A phenylalanine on a short helix, with an aspartate right beside it, marked the binding site on this target, a gene transfer agent family protein from Haematobacter. The binder was a nanobody, and its three variable loops, CDR1 to CDR3, supplied most of the interface.

Target sequence: MANSFLGEVKVVANGSTFTLRLDFNAMCAFEDASGGTSSFDLLARYEVGAIRATEMRLLIWAALQHHHPDTTHETAGDVLSADGAILRRLIAAAAPATPEDAKGRRKKQ

Starting nanobody: QVQLVESGGGSVQAGGSLRLSCAASGNTSSIVVMGWFRQGPGKEREGVASIVPSKDKTYYTDSVKGRFTISQDNAKNTIYLQMNSLKPEDTAMYFCAGWVLLRDSSGDLVLYEYWGRGTQVTVSS

Folding the sequences together gives this model.
């Protein structure tokens, strides 16, 4: 129910299922926790492989907050370790297909 | 809605230069990130260079640093990729992509991803 409408992805880490959601509130949580680093700046660096591991972990932590508000940075690291493609999957889920461009040209995962 | 159209691809000898252009049309004021991506024969698509237009901040993958430069012309809603010192391994289909922040029908901000059709760059030895 919730995962298909909200650009959510699931991952199993440490025997638990986590649901991640990279929405606007997650972007704000990241910016607040990072001391003001823009999530758009981070996205631009991610797309060319210039993102640091600690930034990636913090973004995963931010994406966990909606469903898992008590998660730690360590848990976010475990999620990232369990699925190395998780950030790419999250970005793809957060960027829904447009009506005109839904076919063939939007493969991101 | 945003449309992205690449141009400037072609064939060049190693050591040569090419300049790619990506013209954006539509709701371009909402574009928050743009970038160039490439896919070589038998390889996965990879990011090459990116730009945050509002801050004019640019980033590059390691293999192109010092050789490629991404830039923008805001008046024309266009980004460029200047490719110098080209190598055969730079041979690929090059795509322009844009990330656009728009409100959906419920009024929520959503990040949409748009892609161009690509332009071929071929670098011969």
């Amino acid at each position: 129910m919730a995962n298909s409408f909200l650009g959510e992805v699931k991952v199993v880490a440490n025997g638990s299922t986590f649901t991640l959601r990279l929405d606007f509130n997650a972007m704000c949580a990241f910016e607040d926790a990072s001391g003001g680093t823009s999530s758009f700046d981070l996205l631009a660096r991610y797309e060319v492989g210039a993102i640091r591991a600690t930034e990636m972990r913090l973004l995963i932590w931010a994406a966990l907050q909606h469903h898992h508000p008590d998660t730690t940075h360590e848990t976010a690291g475990d999620v990232l370790s369990a699925d190395g493609a998780i950030l790419r999957r999250l970005i793809a889920a957060a960027a829904p297909a447009t009506p005109e461009d839904a076919k063939g040209r939007r493969k991101k995962q | 809605q945003v449309q992205l159209v690449e141009s400037g691809g072609g064939s060049v000898q190693a050591g040569g230069s090419l300049r790619l252009s990506c013209a954006a049309s539509g709701n371009t004021s909402s574009i928050v990130v743009m970038g160039w991506f490439r896919q070589g024969p038998g390889k996965e698509r990879e990011g090459v260079a990116s730009i945050v237009p509002s801050k004019d901040k640019t980033y590059y993958t390691d293999s192109v640093k010092g050789r490629f430069t991404i830039s923008q012309d805001n008046a024309k809603n266009t980004i460029y990729l200047q490719m110098n010192s080209l190598k055969p391994e730079d041979t690929a289909m090059y795509f322009c992509a844009g990330w656009v922040l728009l409100r959906d029908s419920s009024g929520d901000l959503v990040l949409y991803e748009y892609w161009g059709r690509g332009t071929q760059v071929t670098v011969s030895s």

All structures and binding outcomes here were predictions, with no experimental measurements behind them. Residues were numbered sequentially along each chain, not by an antibody scheme.

At the start, the binder's Val32, Val33, Ser50, Tyr59 and Trp99 lay against the target helix running from Phe40 to Val48, assisted by framework residues Phe37 and Thr61. CDR3 also reached target Phe24, Pro96 and Thr98. Each variant was made from the best design so far, called the template, and compared with it.

## Variant 1: K57T and W99Y

Binding was evaluated for K57T with W99Y, which helped predicted binding. In CDR2, Lys57 had only grazed target Asp41, whereas the shorter Thr57 hydrogen-bonded to it. In CDR3, Tyr99 kept the tryptophan's packing against target Leu43 and Glu47, added Ala95, and hydrogen-bonded to Glu47. Hydroxyls are good partners for carboxylates, so either change could have contributed. Both entered the template.

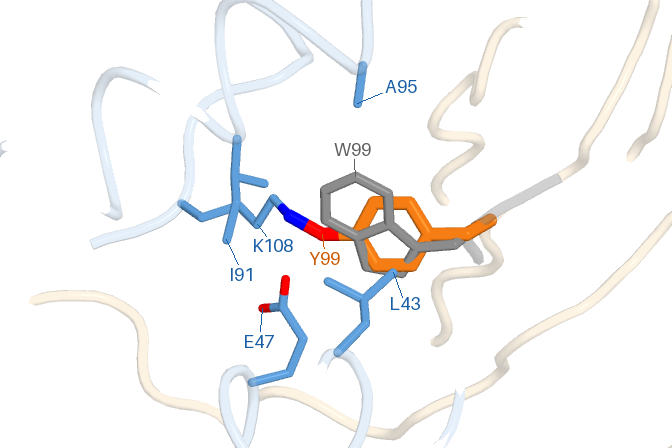
W99Y near target Leu43, Glu47 and Ala95, with the old side chain gray, the new one orange and target residues blue. These views use one predicted model apiece and draw its polar contacts as dashes; the description keeps to bonds found in a majority of the models.

## Variant 2: L109F and L111D

Per the model, binding after L109F and L111D moved downward relative to the template. Within CDR3, Phe109 still lay against target Phe24, but Asp111 lost the leucine's contact with target Ala95, and the binder shifted. A charge probably suited that nonpolar spot poorly, though its effect was not isolated.

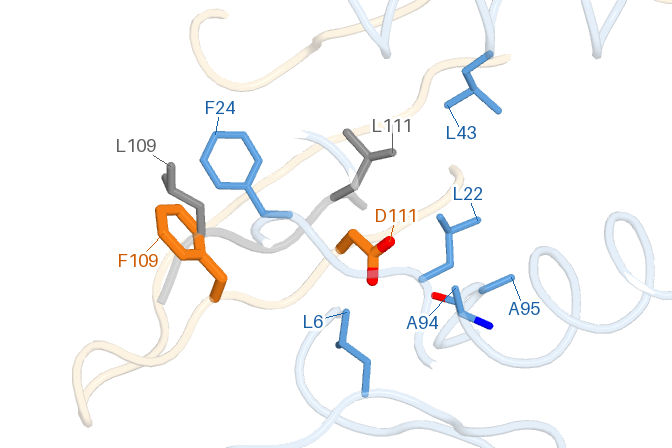
L109F and L111D near target Phe24, Leu43 and Ala95.

## Variant 3: V33F and Y112F

The complex bearing V33F and Y112F was predicted to be about as tight as the template's. In CDR1, Phe33 kept target Leu43 and Ala44 but exchanged Phe40 for Glu47. In CDR3, Phe112 moved from target Pro96 to Ala94 and Ala95. The binder apparently made room by shifting and trading contacts, and neither change was kept.

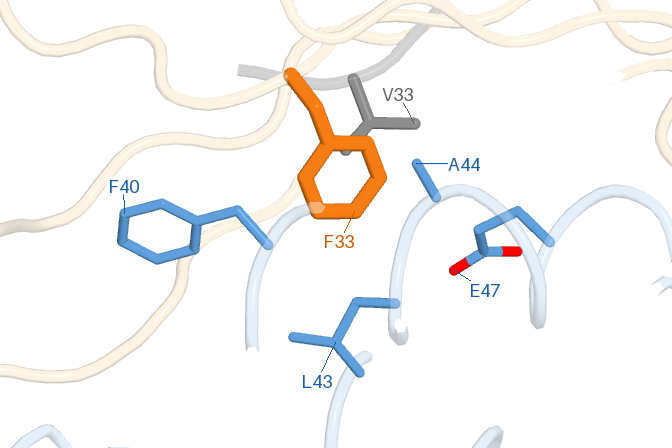
V33F among target Phe40, Leu43, Ala44 and Glu47.

## Variant 4: Y59V and L111F

Binding was computed for Y59V with L111F, which hurt it severely. No reliable arrangement of the complex emerged, leaving only the old contacts to reason from. Tyr59 in CDR2 had hydrogen-bonded to target Asp41 and Arg45 while covering Ala44, and valine lacked both the reach and the hydroxyl. Phe111 may also have crowded target Ala95.

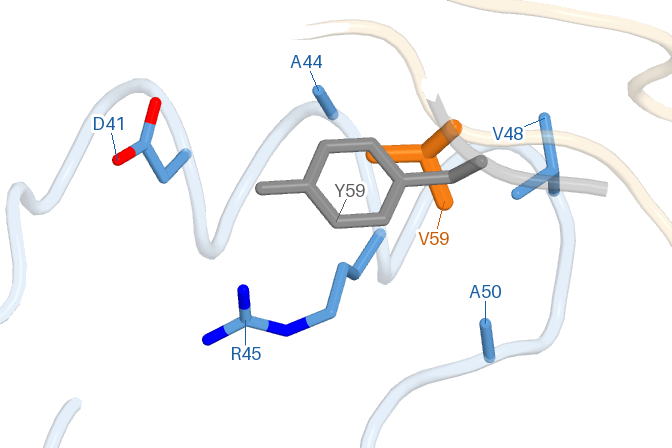
Y59V beside target Asp41, Ala44 and Arg45.

## Variant 5: Y99L and Y112K

Modelled binding after Y99L and Y112K fell far below the template's, and the binder could not be placed with confidence. Leucine could not reproduce Tyr99's hydrogen bond to target Glu47, while lysine replaced a ring resting on target Pro96 with a flexible, charged chain. Either loss might have unsettled CDR3.

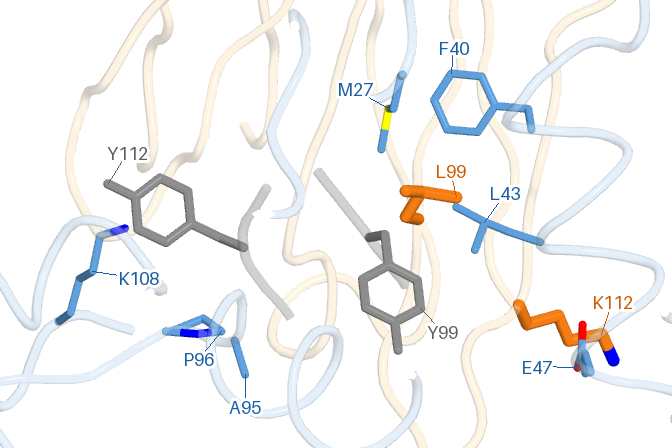
Y99L and Y112K near target Leu43, Glu47 and Pro96.

## Variant 6: L111I and Y112I

With L111I and Y112I, the complex was expected to be looser than the template's. Ile111 only brushed the target around Ala95, and Ile112 found no stable partner in place of Pro96. As the binder shifted, its Tyr59 lost the hydrogen bond to target Arg45. Both new residues were hydrophobic, suggesting that shape also mattered here.

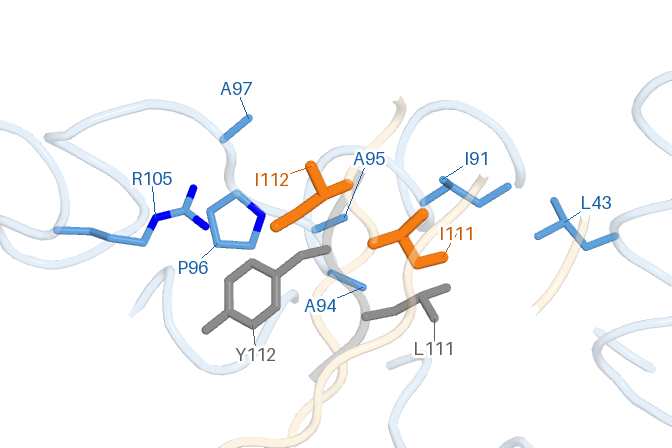
L111I and Y112I near target Ile91, Ala95 and Pro96.

## Variant 7: V33A and K55Q

Binding was evaluated for V33A with K55Q, which greatly weakened it in the prediction and left the binding geometry uncertain. Val33 had nestled among target Phe40, Leu43 and Ala44, a space alanine would fill less well. In CDR2, neutral glutamine could not preserve Lys55's salt bridge to target Asp41. The two possible costs could not be separated.

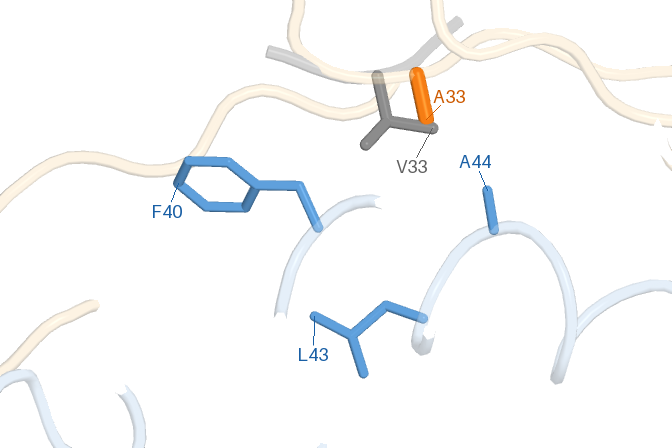
V33A against target Phe40, Leu43 and Ala44.

## Variant 8: Y99P and Y112I

Per the model, Y99P with Y112I moved binding downward. Pro99 scarcely reached target Glu47, losing the tyrosine's packing and hydrogen bond. The binder resettled with Ile112 against target Leu6 and Ala94, and its Asp108 in a salt bridge with target Arg21. These new contacts seemed to compensate only in part.

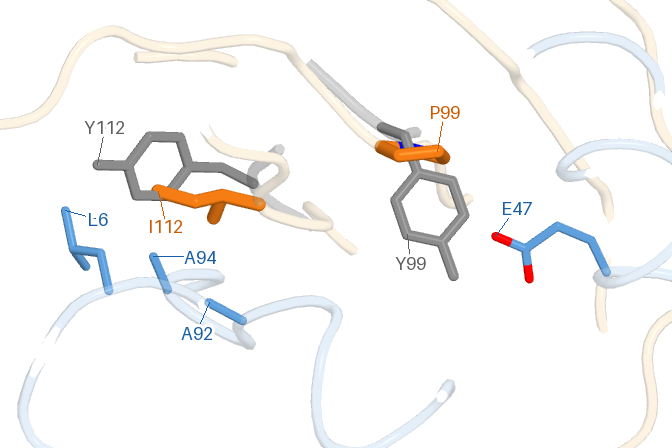
Y99P and Y112I near target Leu6, Glu47 and Ala94, with the old binder laid onto the new pose.

## Variant 9: L111K and Y114S

The binder bearing L111K and Y114S was predicted to form a looser complex than the template. Lys111 lay against target Pro96 instead of Ala95, and the small Ser114 lost the tyrosine's contact with target Thr98. Binder Val110 and Tyr112 also left Pro96, so the cost was probably spread along CDR3.

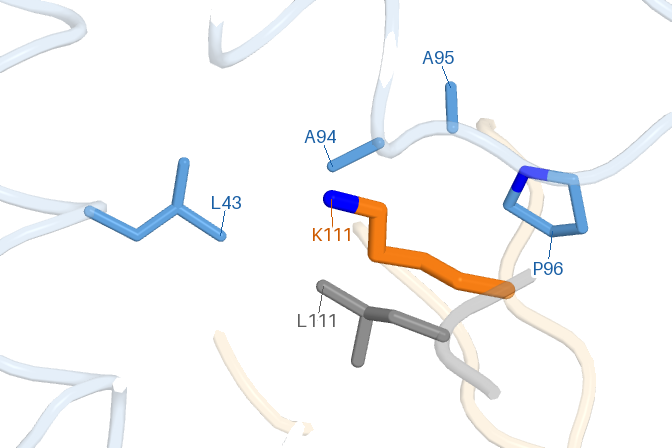
L111K near target Ala94, Ala95 and Pro96.

## Variant 10: V52T and Y99W

Binding was modelled for V52T with Y99W, which hurt it badly and yielded no trustworthy structure. In CDR2, threonine brought a polar group to where Val52 had touched target Phe40 and Asp41. Restoring tryptophan removed the hydroxyl that had bonded to target Glu47. Since the starting design had accommodated Trp99, V52T plausibly shared the responsibility.

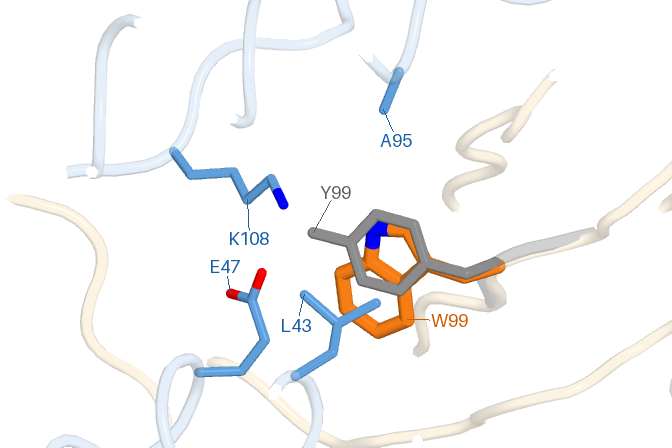
Y99W near target Leu43, Glu47 and Ala95, with the variant laid onto the template's pose.

## Variant 11: V33L and Y99F

After V33L and Y99F, computed binding dropped steeply, and the binder's position was unresolved. Phe99 kept the ring but lacked the hydroxyl, again pointing to the bond with target Glu47. Leu33 might also have fitted poorly against the target helix, although size alone was an unlikely reason, since variant 3 had tolerated phenylalanine there.

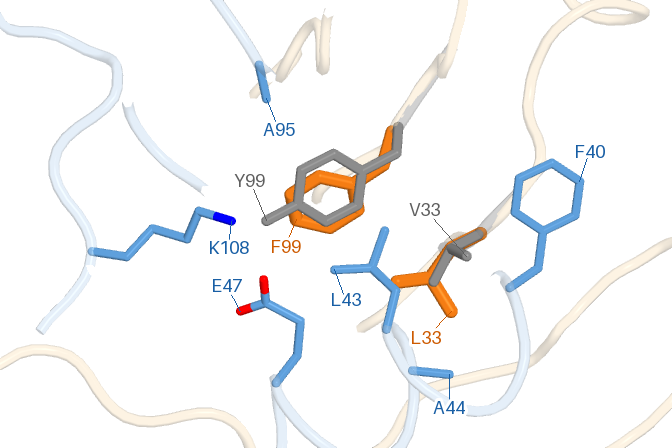
V33L and Y99F near target Phe40, Leu43 and Glu47, with the variant laid onto the template's pose.

## Variant 12: V32F and E113L

The complex with V32F and E113L was expected to differ little in strength from the template's. In CDR1, Phe32 extended beyond target Phe40 to Met27 and Leu43, while Leu113 in CDR3, like the glutamate before it, only skimmed the target. Binder Tyr59 lost its hydrogen bonds to target Asp41 and Arg45, perhaps cancelling the added packing. The template stayed unchanged.

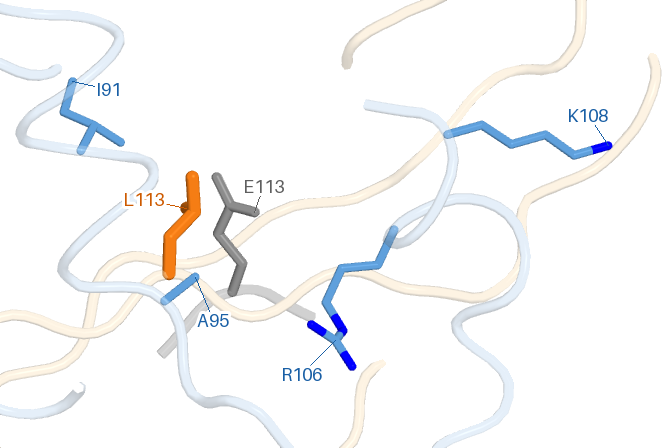
E113L near target Ile91, Ala95 and Arg106.

## Variant 13: V110N and E113F

Binding was evaluated for V110N with E113F, which improved predicted binding. Phe113 settled against target Ile91, and in the shifted complex binder Tyr99 also reached Ile91, while Leu101 met target Phe24 and Phe40. Asn110 gave up target Pro96 for glancing contact with Arg21 and Asp23. Better hydrophobic packing by CDR3 was a reasonable explanation, though neither change was tested alone. Both were carried forward.

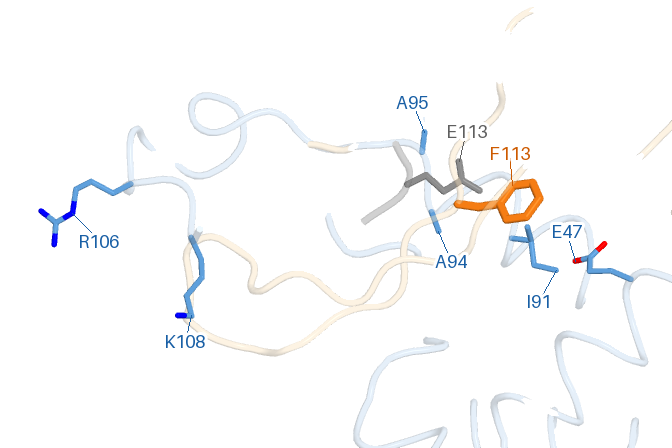
E113F near target Ile91, Ala94 and Ala95.

## Variant 14: S50Y and Y112F

Per the model, binding after S50Y and Y112F moved sharply downward from the new template, with no dependable placement of the binder. Ser50 in CDR2 had sat close enough to target Ala44 to hydrogen-bond with its backbone, probably leaving no room for tyrosine. Y112F, tolerated in variant 3, seemed the lesser suspect.

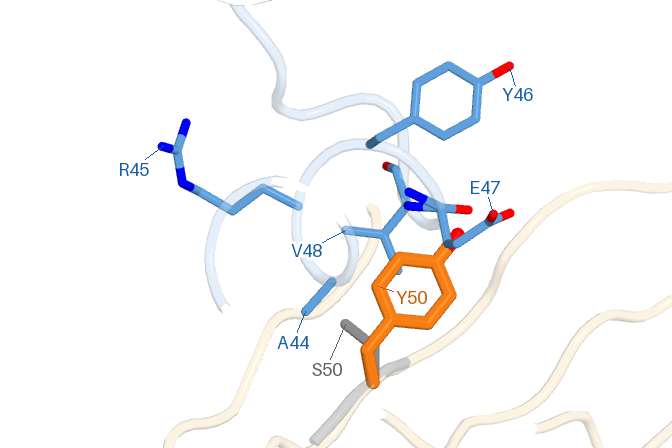
S50Y near target Ala44, Arg45 and Val48, with the variant laid onto the template's pose.

## Variant 15: Y99T and D108Y

The complex bearing Y99T and D108Y was predicted to be much looser, and its geometry was unclear. Threonine kept a hydroxyl but was presumably too short to reach target Glu47 or to span Leu43 and Ile91 as Tyr99 had. Asp108 in CDR3 had made only faint contact with target Arg21.

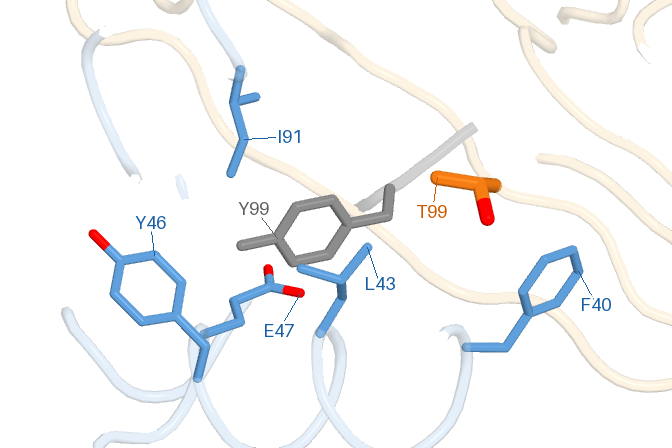
Y99T among target Leu43, Glu47 and Ile91.

## Variant 16: V32P and L102E

Binding was computed for V32P with L102E, which neither helped nor hurt appreciably. Proline, compact and nonpolar like valine, maintained contact with target Phe40. CDR3 position 102 had no lasting target contact before or after, which may explain why a charge was tolerated. Neither change was retained.

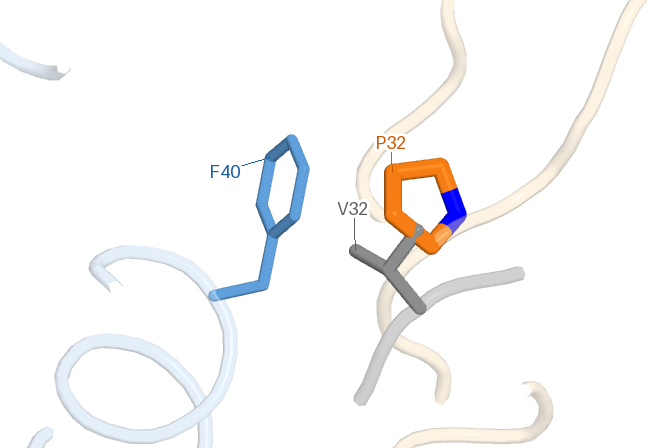
V32P beside target Phe40.

## Variant 17: D108Y and L109Q

Modelled binding after D108Y and L109Q moved upward relative to the template. Neither new CDR3 residue touched the target consistently, and Leu109's packing and backbone hydrogen bond with target Phe24 disappeared, so the local contacts did not explain the gain. Elsewhere, binder Thr61 regained target Val48, and Tyr99 and Leu111 regained Ala95, while Phe113 left Ile91. The benefit may have come from this reseating. The variant became the template.

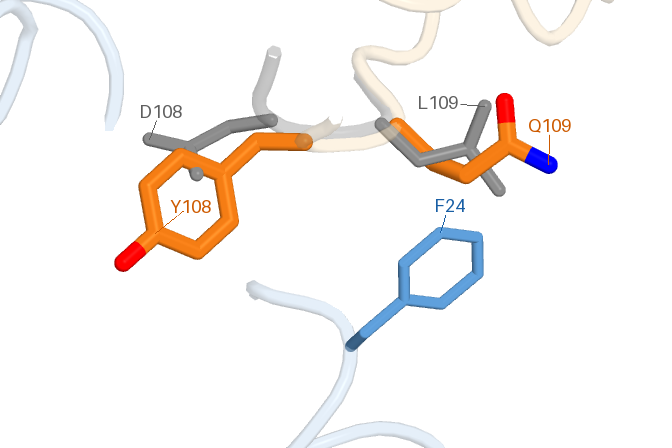
D108Y and L109Q with target Phe24, the old binder laid onto the new pose.

## Variant 18: Y99T and Y112R

With Y99T and Y112R, the complex was expected to be far looser than the template's, and no convincing structure was obtained. Tyr99 had contacted target Leu43, Ile91 and Ala95 and hydrogen-bonded to Glu47, while Tyr112 had rested on Pro96. A short threonine and a charged arginine were probably poor substitutes for those rings.

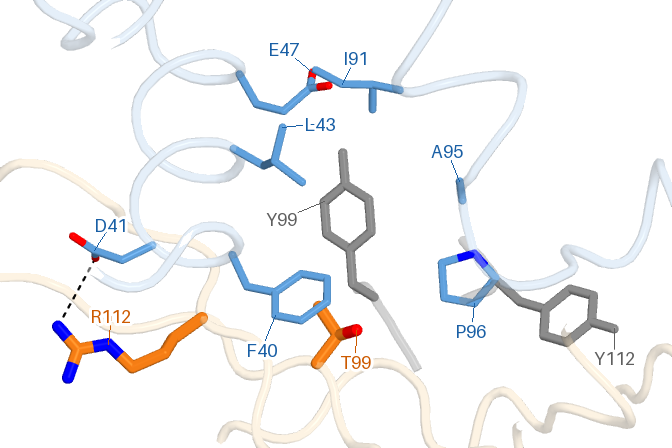
Y99T and Y112R near target Glu47, Ile91 and Pro96.

## The resulting design

Variant 17 was the best overall, with predicted binding far better than the start's. It carried K57T, W99Y, D108Y, L109Q, V110N and E113F.

Final nanobody: QVQLVESGGGSVQAGGSLRLSCAASGNTSSIVVMGWFRQGPGKEREGVASIVPSKDTTYYTDSVKGRFTISQDNAKNTIYLQMNSLKPEDTAMYFCAGYVLLRDSSGYQNLYFYWGRGTQVTVSS

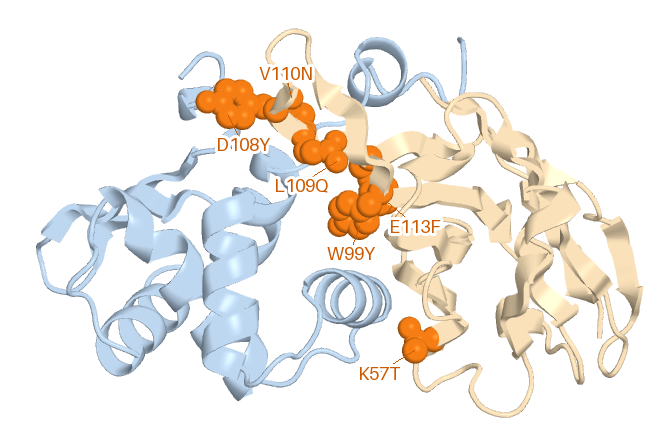
The final complex, with the target pale blue, the binder pale orange and side chains that differ from the start as orange spheres.

Because changes came in pairs, preferences at single positions remained inferences. Above all, the predictions favored tyrosine at binder position 99, with its ring against target Leu43, Ile91 and Ala95 and a hydrogen bond to Glu47. Around target Asp41 they favored a positive charge and hydrogen-bond donors, supplied by Lys55, Thr57 and Tyr59. Target Phe40 was best served by nonpolar side chains at binder positions 32, 33, 52 and 101, and target Ala44 by a small serine at 50. Along the target's Ala95 to Thr98 loop, the preference was for leucine at binder position 111 and aromatic residues at 112 to 114.

The predictions disfavored variants that replaced Tyr99 or Tyr59, enlarged Ser50, put a charge at 111 or 112, or trimmed or made more polar the side chains covering target Phe40. Contact with target Phe24 appeared dispensable.